# Reading a helical interface: a minibinder against a sigma-70 region 4 protein

The starting design is a 94-residue minibinder that lays three helices against its target, an RNA polymerase sigma-70 region 4 domain-containing protein from the Terrabacteria group. All structures and binding effects described here are inferred by computation, and none has been observed in an experiment.

Target sequence: MQGVTIEETKQWLNRGYKLRETIRILEKAQMRAYDIVTGTTITLSERVQESHGNGTENKLITYADYCRQIDCHKTDLFEILKQITNAIMKVENNIYKNILISRYINFETWENISQNIGYSYRQILRLHEKALRKVKDVLECHIESVI

Starting design: GDDFERLLQEFFSSDDDDQIKALIQKIHRLIHEQLEKVLKKAAKKGDKHDHKGKNKVKQEYQAIQDENYNALKQLVIAFVIRSEIDSDDDDHHH

The predicted pose of the binder on its target:
């Protein structure tokens, strides 16, 4: 007898947030590489590189590499969000759907979800727990159909 | 486990990937064009502008990245809704 735990369900839903955090880190690195290209911030390591006579070209290559990495991760994020949204849309209760989309697709805080939906913080967490059980059922159903 | 998540990911994968991949690539190209415009605008103003100019460029950069994320979300939602409509039509035959 196999099953998905509530914690595994939550971790599966949270994959979008984890990848979005990775993308934000890369976006910050890209902005720093952009600043270096415009000449607004120069480090001692850049001075050593520019002794090659290619410091600006190396920084443009670094910027382009971050752009490529960000594009790849955003494509992966699309696929992950598609999987999560597909599972959420199979939950029939509209309040559960709203909580799940707000949390796992829009990355809202529990405080903002509480304010937007009009339930107390404690009530939102209780409804979220019930919503997770419905997602768990959806995920278990698909696993059983594959096996 | 990790095999468990792989099975779920494969099962929920889309069938109409080619159109969506093309749209995602178009979005990436538009984003890169907008970022290049921001870079060109910053270069034309030169280095004589202060922190306000640099902060504005950073704000424009972040707004472009936020717009890209919103476009990806809208594409996900549109694709999921389209898939549900197709499933409902199939139910009429069975």
């Amino acid at each position: 007898m196999q099953g998905v735990t509530i914690e595994e369900t939550k971790q599966w839903l949270n994959r979008g947030y984890k990848l979005r955090e990775t993308i934000r880190i890369l976006e910050k690195a890209q902005m720093r590489a952009y600043d270096i290209v415009t000449g607004t911030t120069i480090t001692l390591s850049e001075r050593v590189q520019e002794s090659h006579g290619n410091g600006t070209e190396n920084k443009l290559i670094t910027y382009a590499d971050y752009c490529r990495q960000i594009d790849c991760h955003k494509t992966d994020l699309f696929e992950i969000l598609k999987q999560i949204t597909n599972a959420i849309m199979k939950v029939e209760n509209n309040i559960y759907k709203n909580i799940l989309i707000s949390r796992y697709i829009n990355f809202e805080t529990w405080e903002n979800i509480s304010q937007n939906i009009g339930y107390s913080y404690r009530q939102i967490l209780r409804l979220h727990e019930k919503a997770l059980r419905k997602v768990k059922d959806v995920l278990e159903c698909h696993i059983e159909s594959v096996i | 486990g990790d095999d468990f998540e792989r099975l779920l990911q494969e099962f929920f994968s889309s069938d109409d990937d080619d159109q969506i991949k093309a749209l995602i690539q178009k979005i990436h190209r538009l984003i890169h064009e907008q970022l290049e415009k921001v870079l060109k605008k910053a270069a034309k103003k030169g280095d004589k502008h202060d922190h306000k100019g640099k902060n504005k460029v950073k704000q424009e950069y972040q707004a472009i990245q936020d717009e890209n994320y919103n476009a990806l979300k809208q594409l996900v939602i549109a694709f999921v809704i389209r898939s549900e409509i197709d499933s409902d039509d199939d139910d009429h035959h069975h």

Residues belong to the binder unless marked as the target's. Helix 1 rests F4, L8, F11 and F12 on a patch that includes target W12, L139, H142 and I143. Helix 2 sets I20 and I24 against target F78 and brings H28 and H32 to target D71. Helix 3 runs from target T40, past target Q30 and K74, to target M89.

Each candidate is made from the best design so far, called the reference, and compared with it. The starting design is the first reference.

## V57G

With V57G, predicted binding is weaker. V57, on helix 3, lies against the ring of target Y34, and the glycine variant cannot be placed reliably on the target. Glycine removes the side chain and makes a helix more flexible, and either effect could contribute. The reference stays.

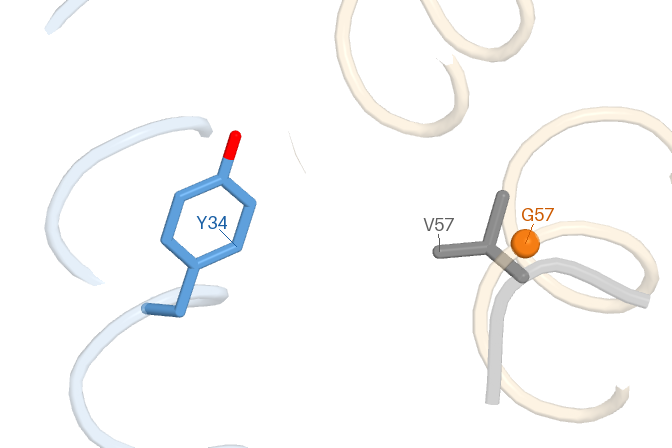
V57G beside target Y34, with the old side chain gray, the new residue orange and target residues blue. Throughout, dashed lines are the polar contacts of just the one model drawn; the description keeps to bonds found in a majority of the models.

## F4H+L8N+L72D

Predicted binding is weaker for F4H+L8N+L72D. In the reference, F4 meets target V4 and I143, L8 meets target W12 and L139, and L72 lies along target K74. All three become polar or charged, and no dependable pose emerges. Lost hydrophobic contact is a plausible cause, though the mutations cannot be judged separately.

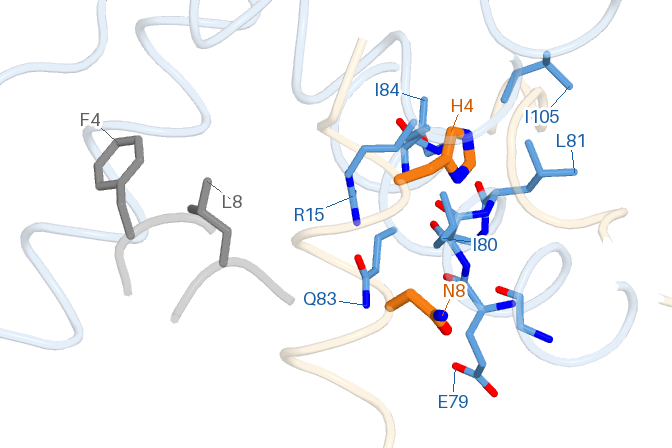
L8N and F4H, with the variant laid onto the reference pose, shown with target residues including R15, E79, I80 and Q83.

## N68S

N68S makes predicted binding stronger. On helix 3, N68 both hydrogen-bonds to target K74 and presses against it, while the smaller serine keeps just the hydrogen bond. Elsewhere, D66 gains a salt bridge with target R24, and Y69 loses its hydrogen bond to the backbone of target I105.

A shorter polar group may satisfy the lysine while letting the helix settle differently. This candidate becomes the reference.

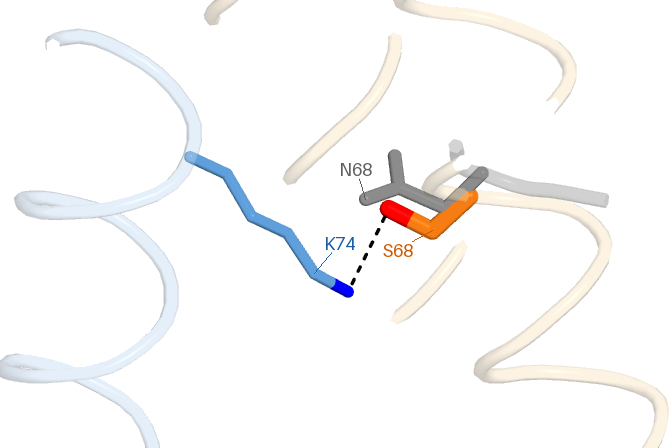
N68S next to target K74.

## E5Y+Y61N

The pair E5Y+Y61N leaves predicted binding much weaker. E5, on helix 1, has no lasting target contact, and Y61, on helix 3, only grazes target Q30 in this reference. The variant has no reliable pose.

Such sparse contacts do not explain so large a loss. Y61 lies against target Q30 and M31 in the starting design, so its ring may matter, but E5Y cannot be excluded.

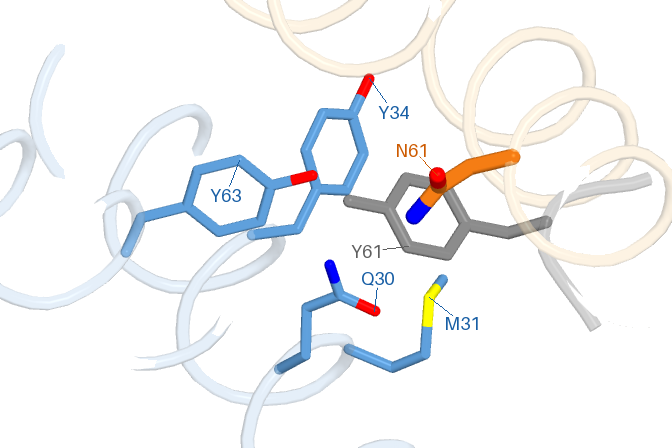
Y61N among target Q30, M31, Y34 and Y63.

## K41Q+K58R+K73Q

For K41Q+K58R+K73Q, predicted binding is stronger. Position 41, on helix 2, makes no persistent contact before or after. On helix 3, R58 reaches target M31, where the reference's lysine has no steady partner. K73 only brushes target L81, I105 and N106, whereas Q73 hydrogen-bonds to the backbone of target I105. Y69 also gains contact with target K74.

Arginine offers a broad surface to methionine, and glutamine's neutral amide suits an exposed backbone group. Either could help, but neither is isolated here. All three mutations enter the reference.

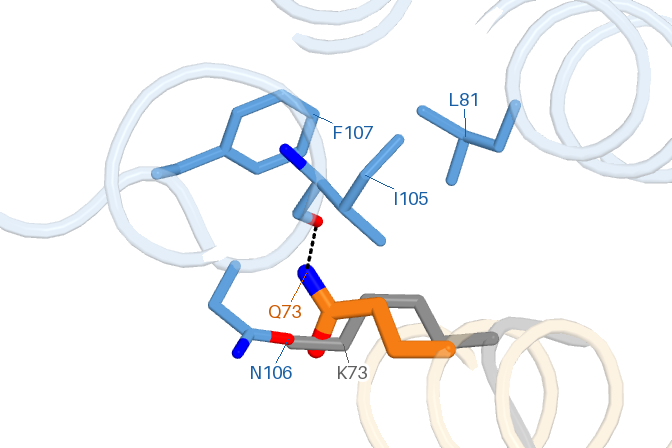
K73Q near target L81, I105, N106 and F107.

## S13I+I85W

Predicted binding weakens with S13I+I85W. On helix 1, S13 is marginally in touch with target K82 and Q83, and isoleucine makes fuller contact with that glutamine. Position 85, on helix 3, has no steady partner as either residue.

The contacts do not account for the loss. Both mutations add bulky hydrophobic groups without finding a hydrophobic partner, and neither is kept.

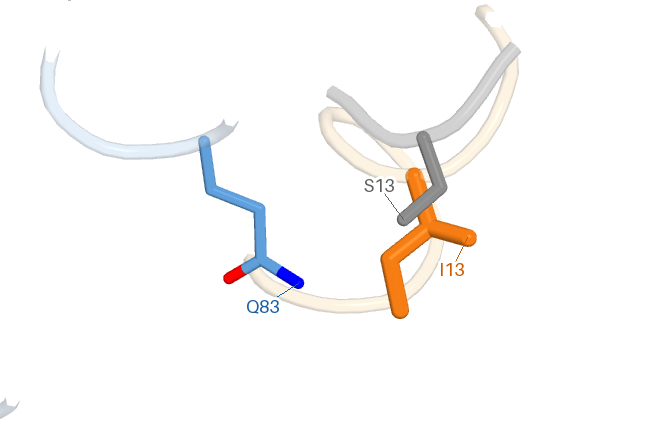
S13I beside target Q83.

## F11M+S68N

F11M+S68N gives much weaker predicted binding. The reference has F11 against target H142, and S68 touching and hydrogen-bonding to target K74. The variant's placement is uncertain.

S68N undoes an earlier gain, which may explain part of the loss. However, the starting design does find a pose with N68, so exchanging the flat ring of F11 for flexible methionine may also cost something.

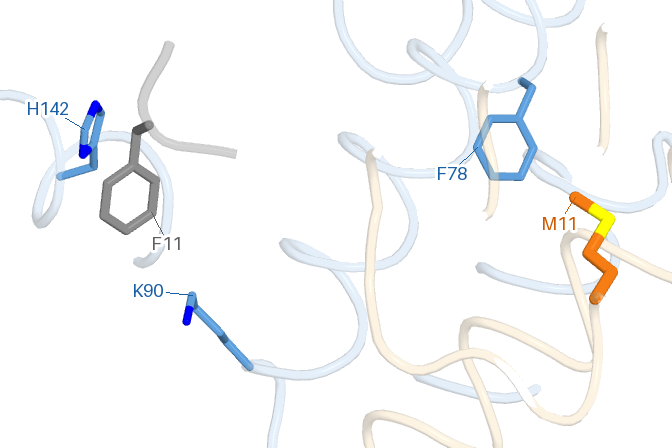
F11M, with the variant laid onto the reference pose, shown with target F78, K90 and H142.

## Q73L

With Q73L alone, predicted binding is weaker. Leucine still touches target I105, but its side chain cannot make glutamine's hydrogen bond to the backbone there. V76 also loses contact with target T85.

A neighboring isoleucine might seem to invite a hydrophobic partner, yet this comparison suggests that its backbone is the more useful feature. Q73 stays.

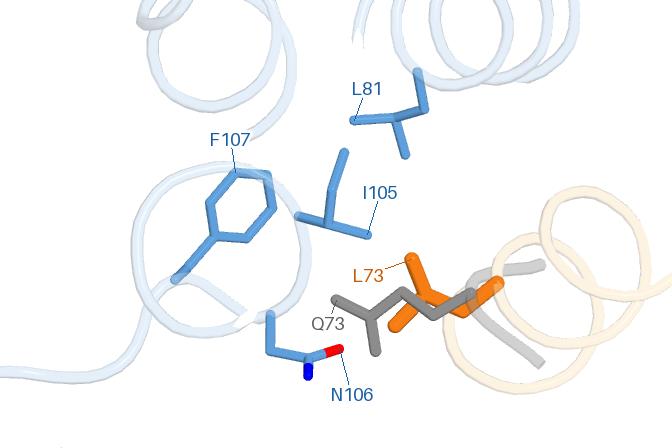
Q73L with target L81, I105, N106 and F107.

## H28L+Q65N+E84H

Predicted binding is far weaker after H28L+Q65N+E84H. In the reference, H28 lies against target D71 and hydrogen-bonds to its backbone and to target T75. Q65 touches target E27 and hydrogen-bonds to target Q30 and K74, while E84 only skims target M89.

No trustworthy pose remains. Leucine cannot form histidine's side-chain hydrogen bonds, and asparagine has less reach than glutamine, so polar contacts on both helices 2 and 3 are at risk. This candidate cannot apportion the loss.

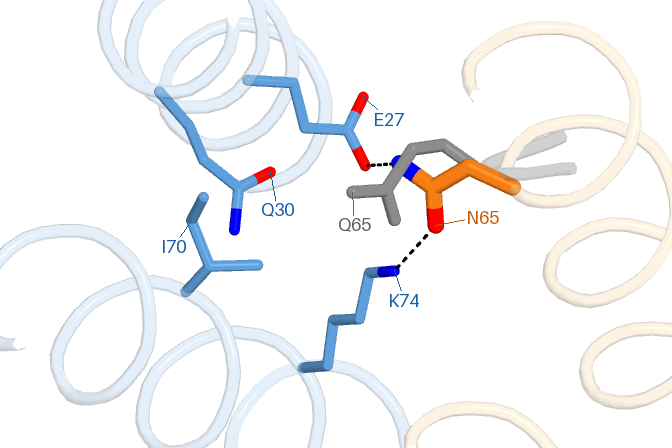
Q65N amid target E27, Q30, I70 and K74.

## I24H+A43I+V57G

The combination I24H+A43I+V57G has weaker predicted binding. H24 keeps isoleucine's contacts with target T75 and F78. A43 scarcely reaches target Y34, while I43 meets target V37 and T38. Position 57 only grazes target Y34 as either valine or glycine, so glycine here does not always abolish the pose.

R58 gains contacts with target Y34 and D35, including a backbone hydrogen bond to the tyrosine. Meanwhile, H28 and H32 lose their hydrogen bonds to target D71, and H28 also loses its bond to target T75. These losses may outweigh the new contacts.

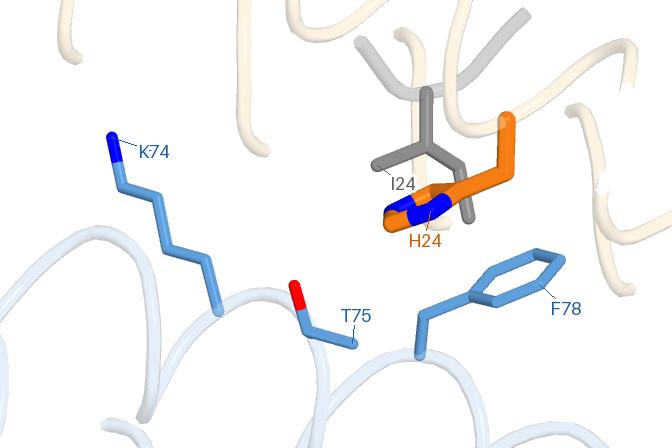
I24H against target K74, T75 and F78.

## A43I

Taken alone, A43I also makes predicted binding weaker. Like alanine, isoleucine at this helix 2 position hardly touches target Y34, and the previous candidate's contacts with target V37 and T38 do not appear. The contacts offer no clear explanation, although a side chain branched next to the backbone suits a helix less well than alanine.

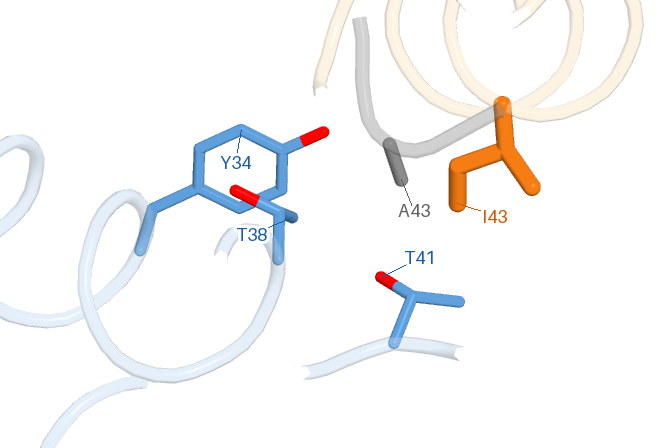
A43I near target Y34, T38 and T41.

## H32R

Predicted binding becomes much weaker with H32R. H32 rests against target C67 and D71 and hydrogen-bonds to the aspartate. Arginine keeps the cysteine contact and forms a salt bridge with target D71, but the binder shifts.

H28 loses its hydrogen bonds to target D71 and T75, and I24 loses contact with target T75. New contacts join H28 to target K74, E36 to target Y63 and L72 to target L77, evidently without compensating. The charge is complementary, but arginine may be too long to pair here without displacing helix 2.

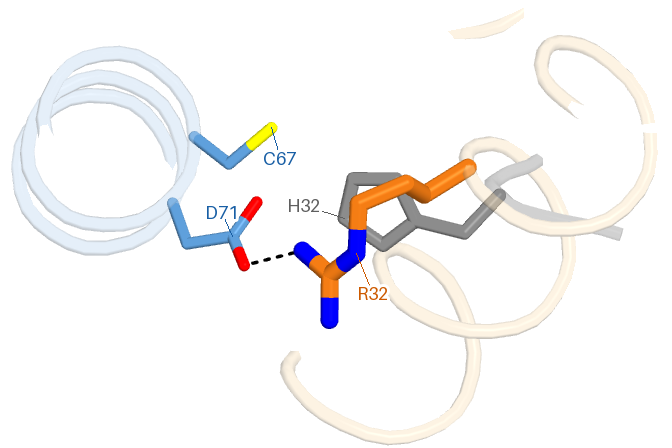
H32R beside target C67 and D71.

## Q65N

On its own, Q65N makes predicted binding much weaker. Q65 lies against target E27 and links target Q30 and K74 through hydrogen bonds. With asparagine, the binder has no well-defined placement.

The amide is the same, but the side chain is one methylene shorter, which points to reach as the requirement. This mutation could be enough to explain the loss in H28L+Q65N+E84H.

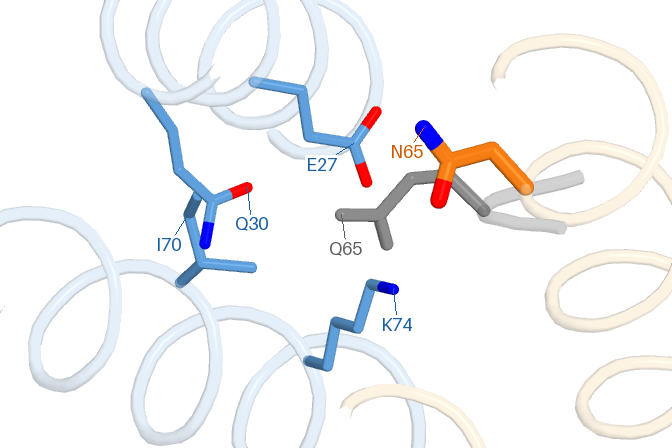
Q65N with target E27, Q30, I70 and K74.

## L7G+H28L+Q73M

For L7G+H28L+Q73M, predicted binding is far weaker. In the reference, L7 makes a backbone hydrogen bond to target H142, H28 bonds to target D71 and T75, and Q73 bonds to the backbone of target I105.

The variant yields no credible pose. Glycine may loosen helix 1, and the other mutations remove polar side chains from hydrogen-bonding sites. Their individual costs remain unknown.

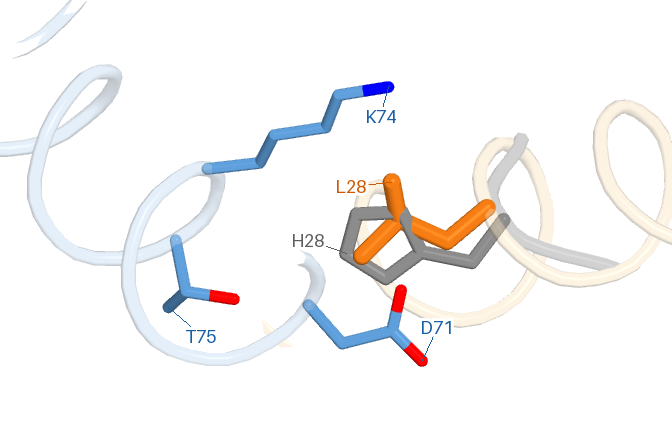
H28L next to target D71, K74 and T75.

## I20A+Y69I

I20A+Y69I makes predicted binding much stronger. A20 keeps isoleucine's contact with target F78. Y69 spreads across target R20, I23, E27, K74 and L77, with a hydrogen bond to the glutamate, while the more compact I69 retains only target R20 and K74.

Around them, H28 gains contact with target K74, Y61 hydrogen-bonds to the backbone of target E27, and D66 forms a salt bridge with target R20. Removing bulk may let helices 2 and 3 seat better, although neither mutation can take the credit alone. Both pass into the new reference.

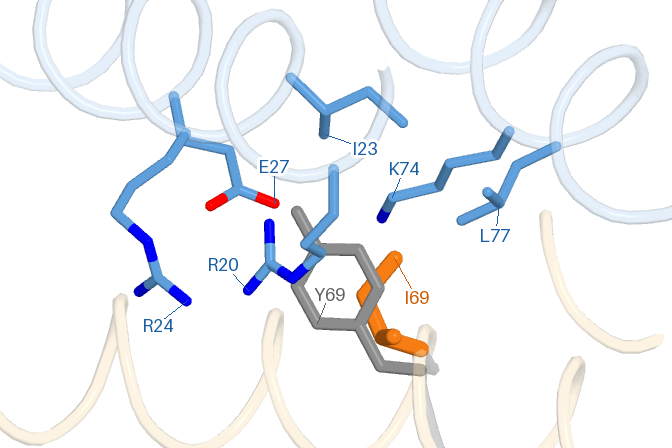
Y69I among target R20, I23, R24, E27, K74 and L77.

## H32N+A43V+E84K

Predicted binding is essentially unchanged by H32N+A43V+E84K. N32 preserves the hydrogen bond to target D71 but loses histidine's close fit against target C67 and D71. V43 reaches target T38, and K84 gives up glutamate's faint contact with target M89. Y61 loses its contacts with target E27.

Unlike arginine, a compact polar residue seems tolerable at position 32, though gains and losses may be cancelling. The reference stays.

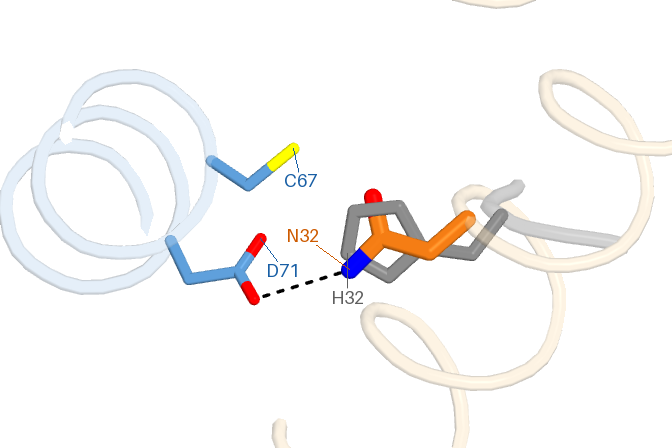
H32N beside target C67 and D71.

## D17E+Q65N

With D17E+Q65N, predicted binding is weaker. D17, on helix 2, has no steady partner, while the longer E17 brings its negative charge close to target E79. N65 still touches target E27 but lacks glutamine's hydrogen bond to target K74. Y61 loses its contacts with target E27, and F4 gains one with target L139.

This time a pose survives with N65, and its missing bond supports the argument about reach. Charge repulsion may add to the loss.

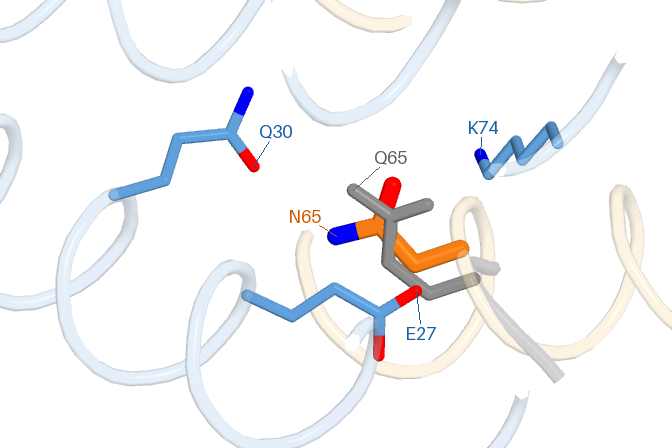
Q65N near target E27, Q30 and K74.

## L39I

L39I leaves predicted binding about the same. On helix 2, L39 lies against target Y34 and makes a backbone hydrogen bond to it. Isoleucine keeps the ring contact and adds target Y63, but loses the bond. This aromatic patch appears to accept either hydrophobic shape, and the reference keeps L39.

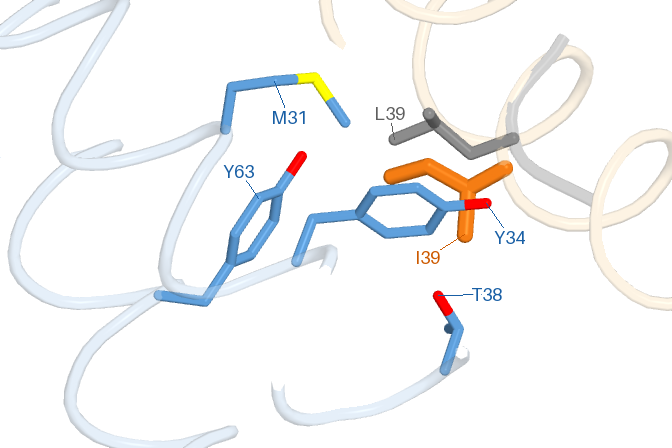
L39I among target M31, Y34, T38 and Y63.

## The final design

The best design overall carries I20A+K41Q+K58R+N68S+Y69I+K73Q. Its predicted binding is much stronger than that of the starting design, and its interface is modelled with confidence.

Final sequence: GDDFERLLQEFFSSDDDDQAKALIQKIHRLIHEQLEKVLKQAAKKGDKHDHKGKNKVRQEYQAIQDESINALQQLVIAFVIRSEIDSDDDDHHH

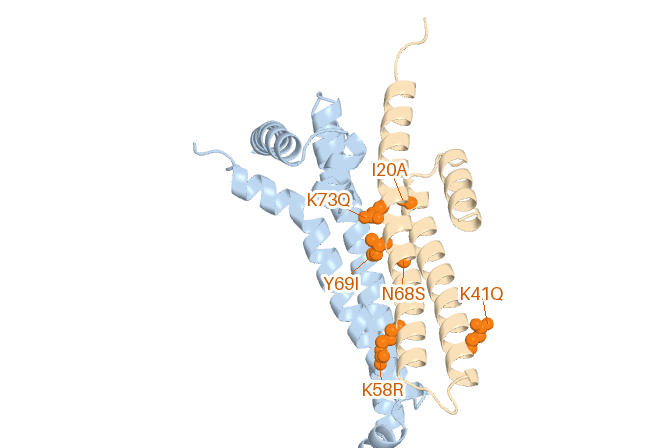
The final complex, with the target pale blue, the binder pale orange and side chains that differ from the start as orange spheres.

## What this target wants from a binder

The predictions favor an interface carried by helices 2 and 3, with a polar center around target K74. The clearest preferences, each shown by a single mutation, are glutamine at 65 and a small serine at 68 to bond to that lysine, and glutamine at 73 for the backbone of target I105. H28 and H32 engage target D71, with H28 also bonding to target T75. Position 32 appears to need a polar side chain of modest length.

Around this center, the modelled interface uses nonpolar side chains: A20, I24, L75 and V76 on target F78, I69 and L72 along target K74, and leucine or isoleucine at 39 on target Y34. The smaller residues at 20 and 69 are favored as a pair. Y61 covers target E27, Q30 and M31, while R58 and D66 pair with the opposite charges of target D35 and R20. Helix 1 makes no steady contact in the final model, but every candidate that alters it fares worse, always with multiple mutations, so its role is unresolved.

The predictions argue against shortening Q65, placing arginine at 32, leucine at 73 or isoleucine at 43, and stripping position 57 to glycine. Less certainly, they discourage replacing H28 with leucine or bringing negative charge near target E79. Above all, they favor side chains whose length and bulk let neighboring hydrogen bonds stay in place.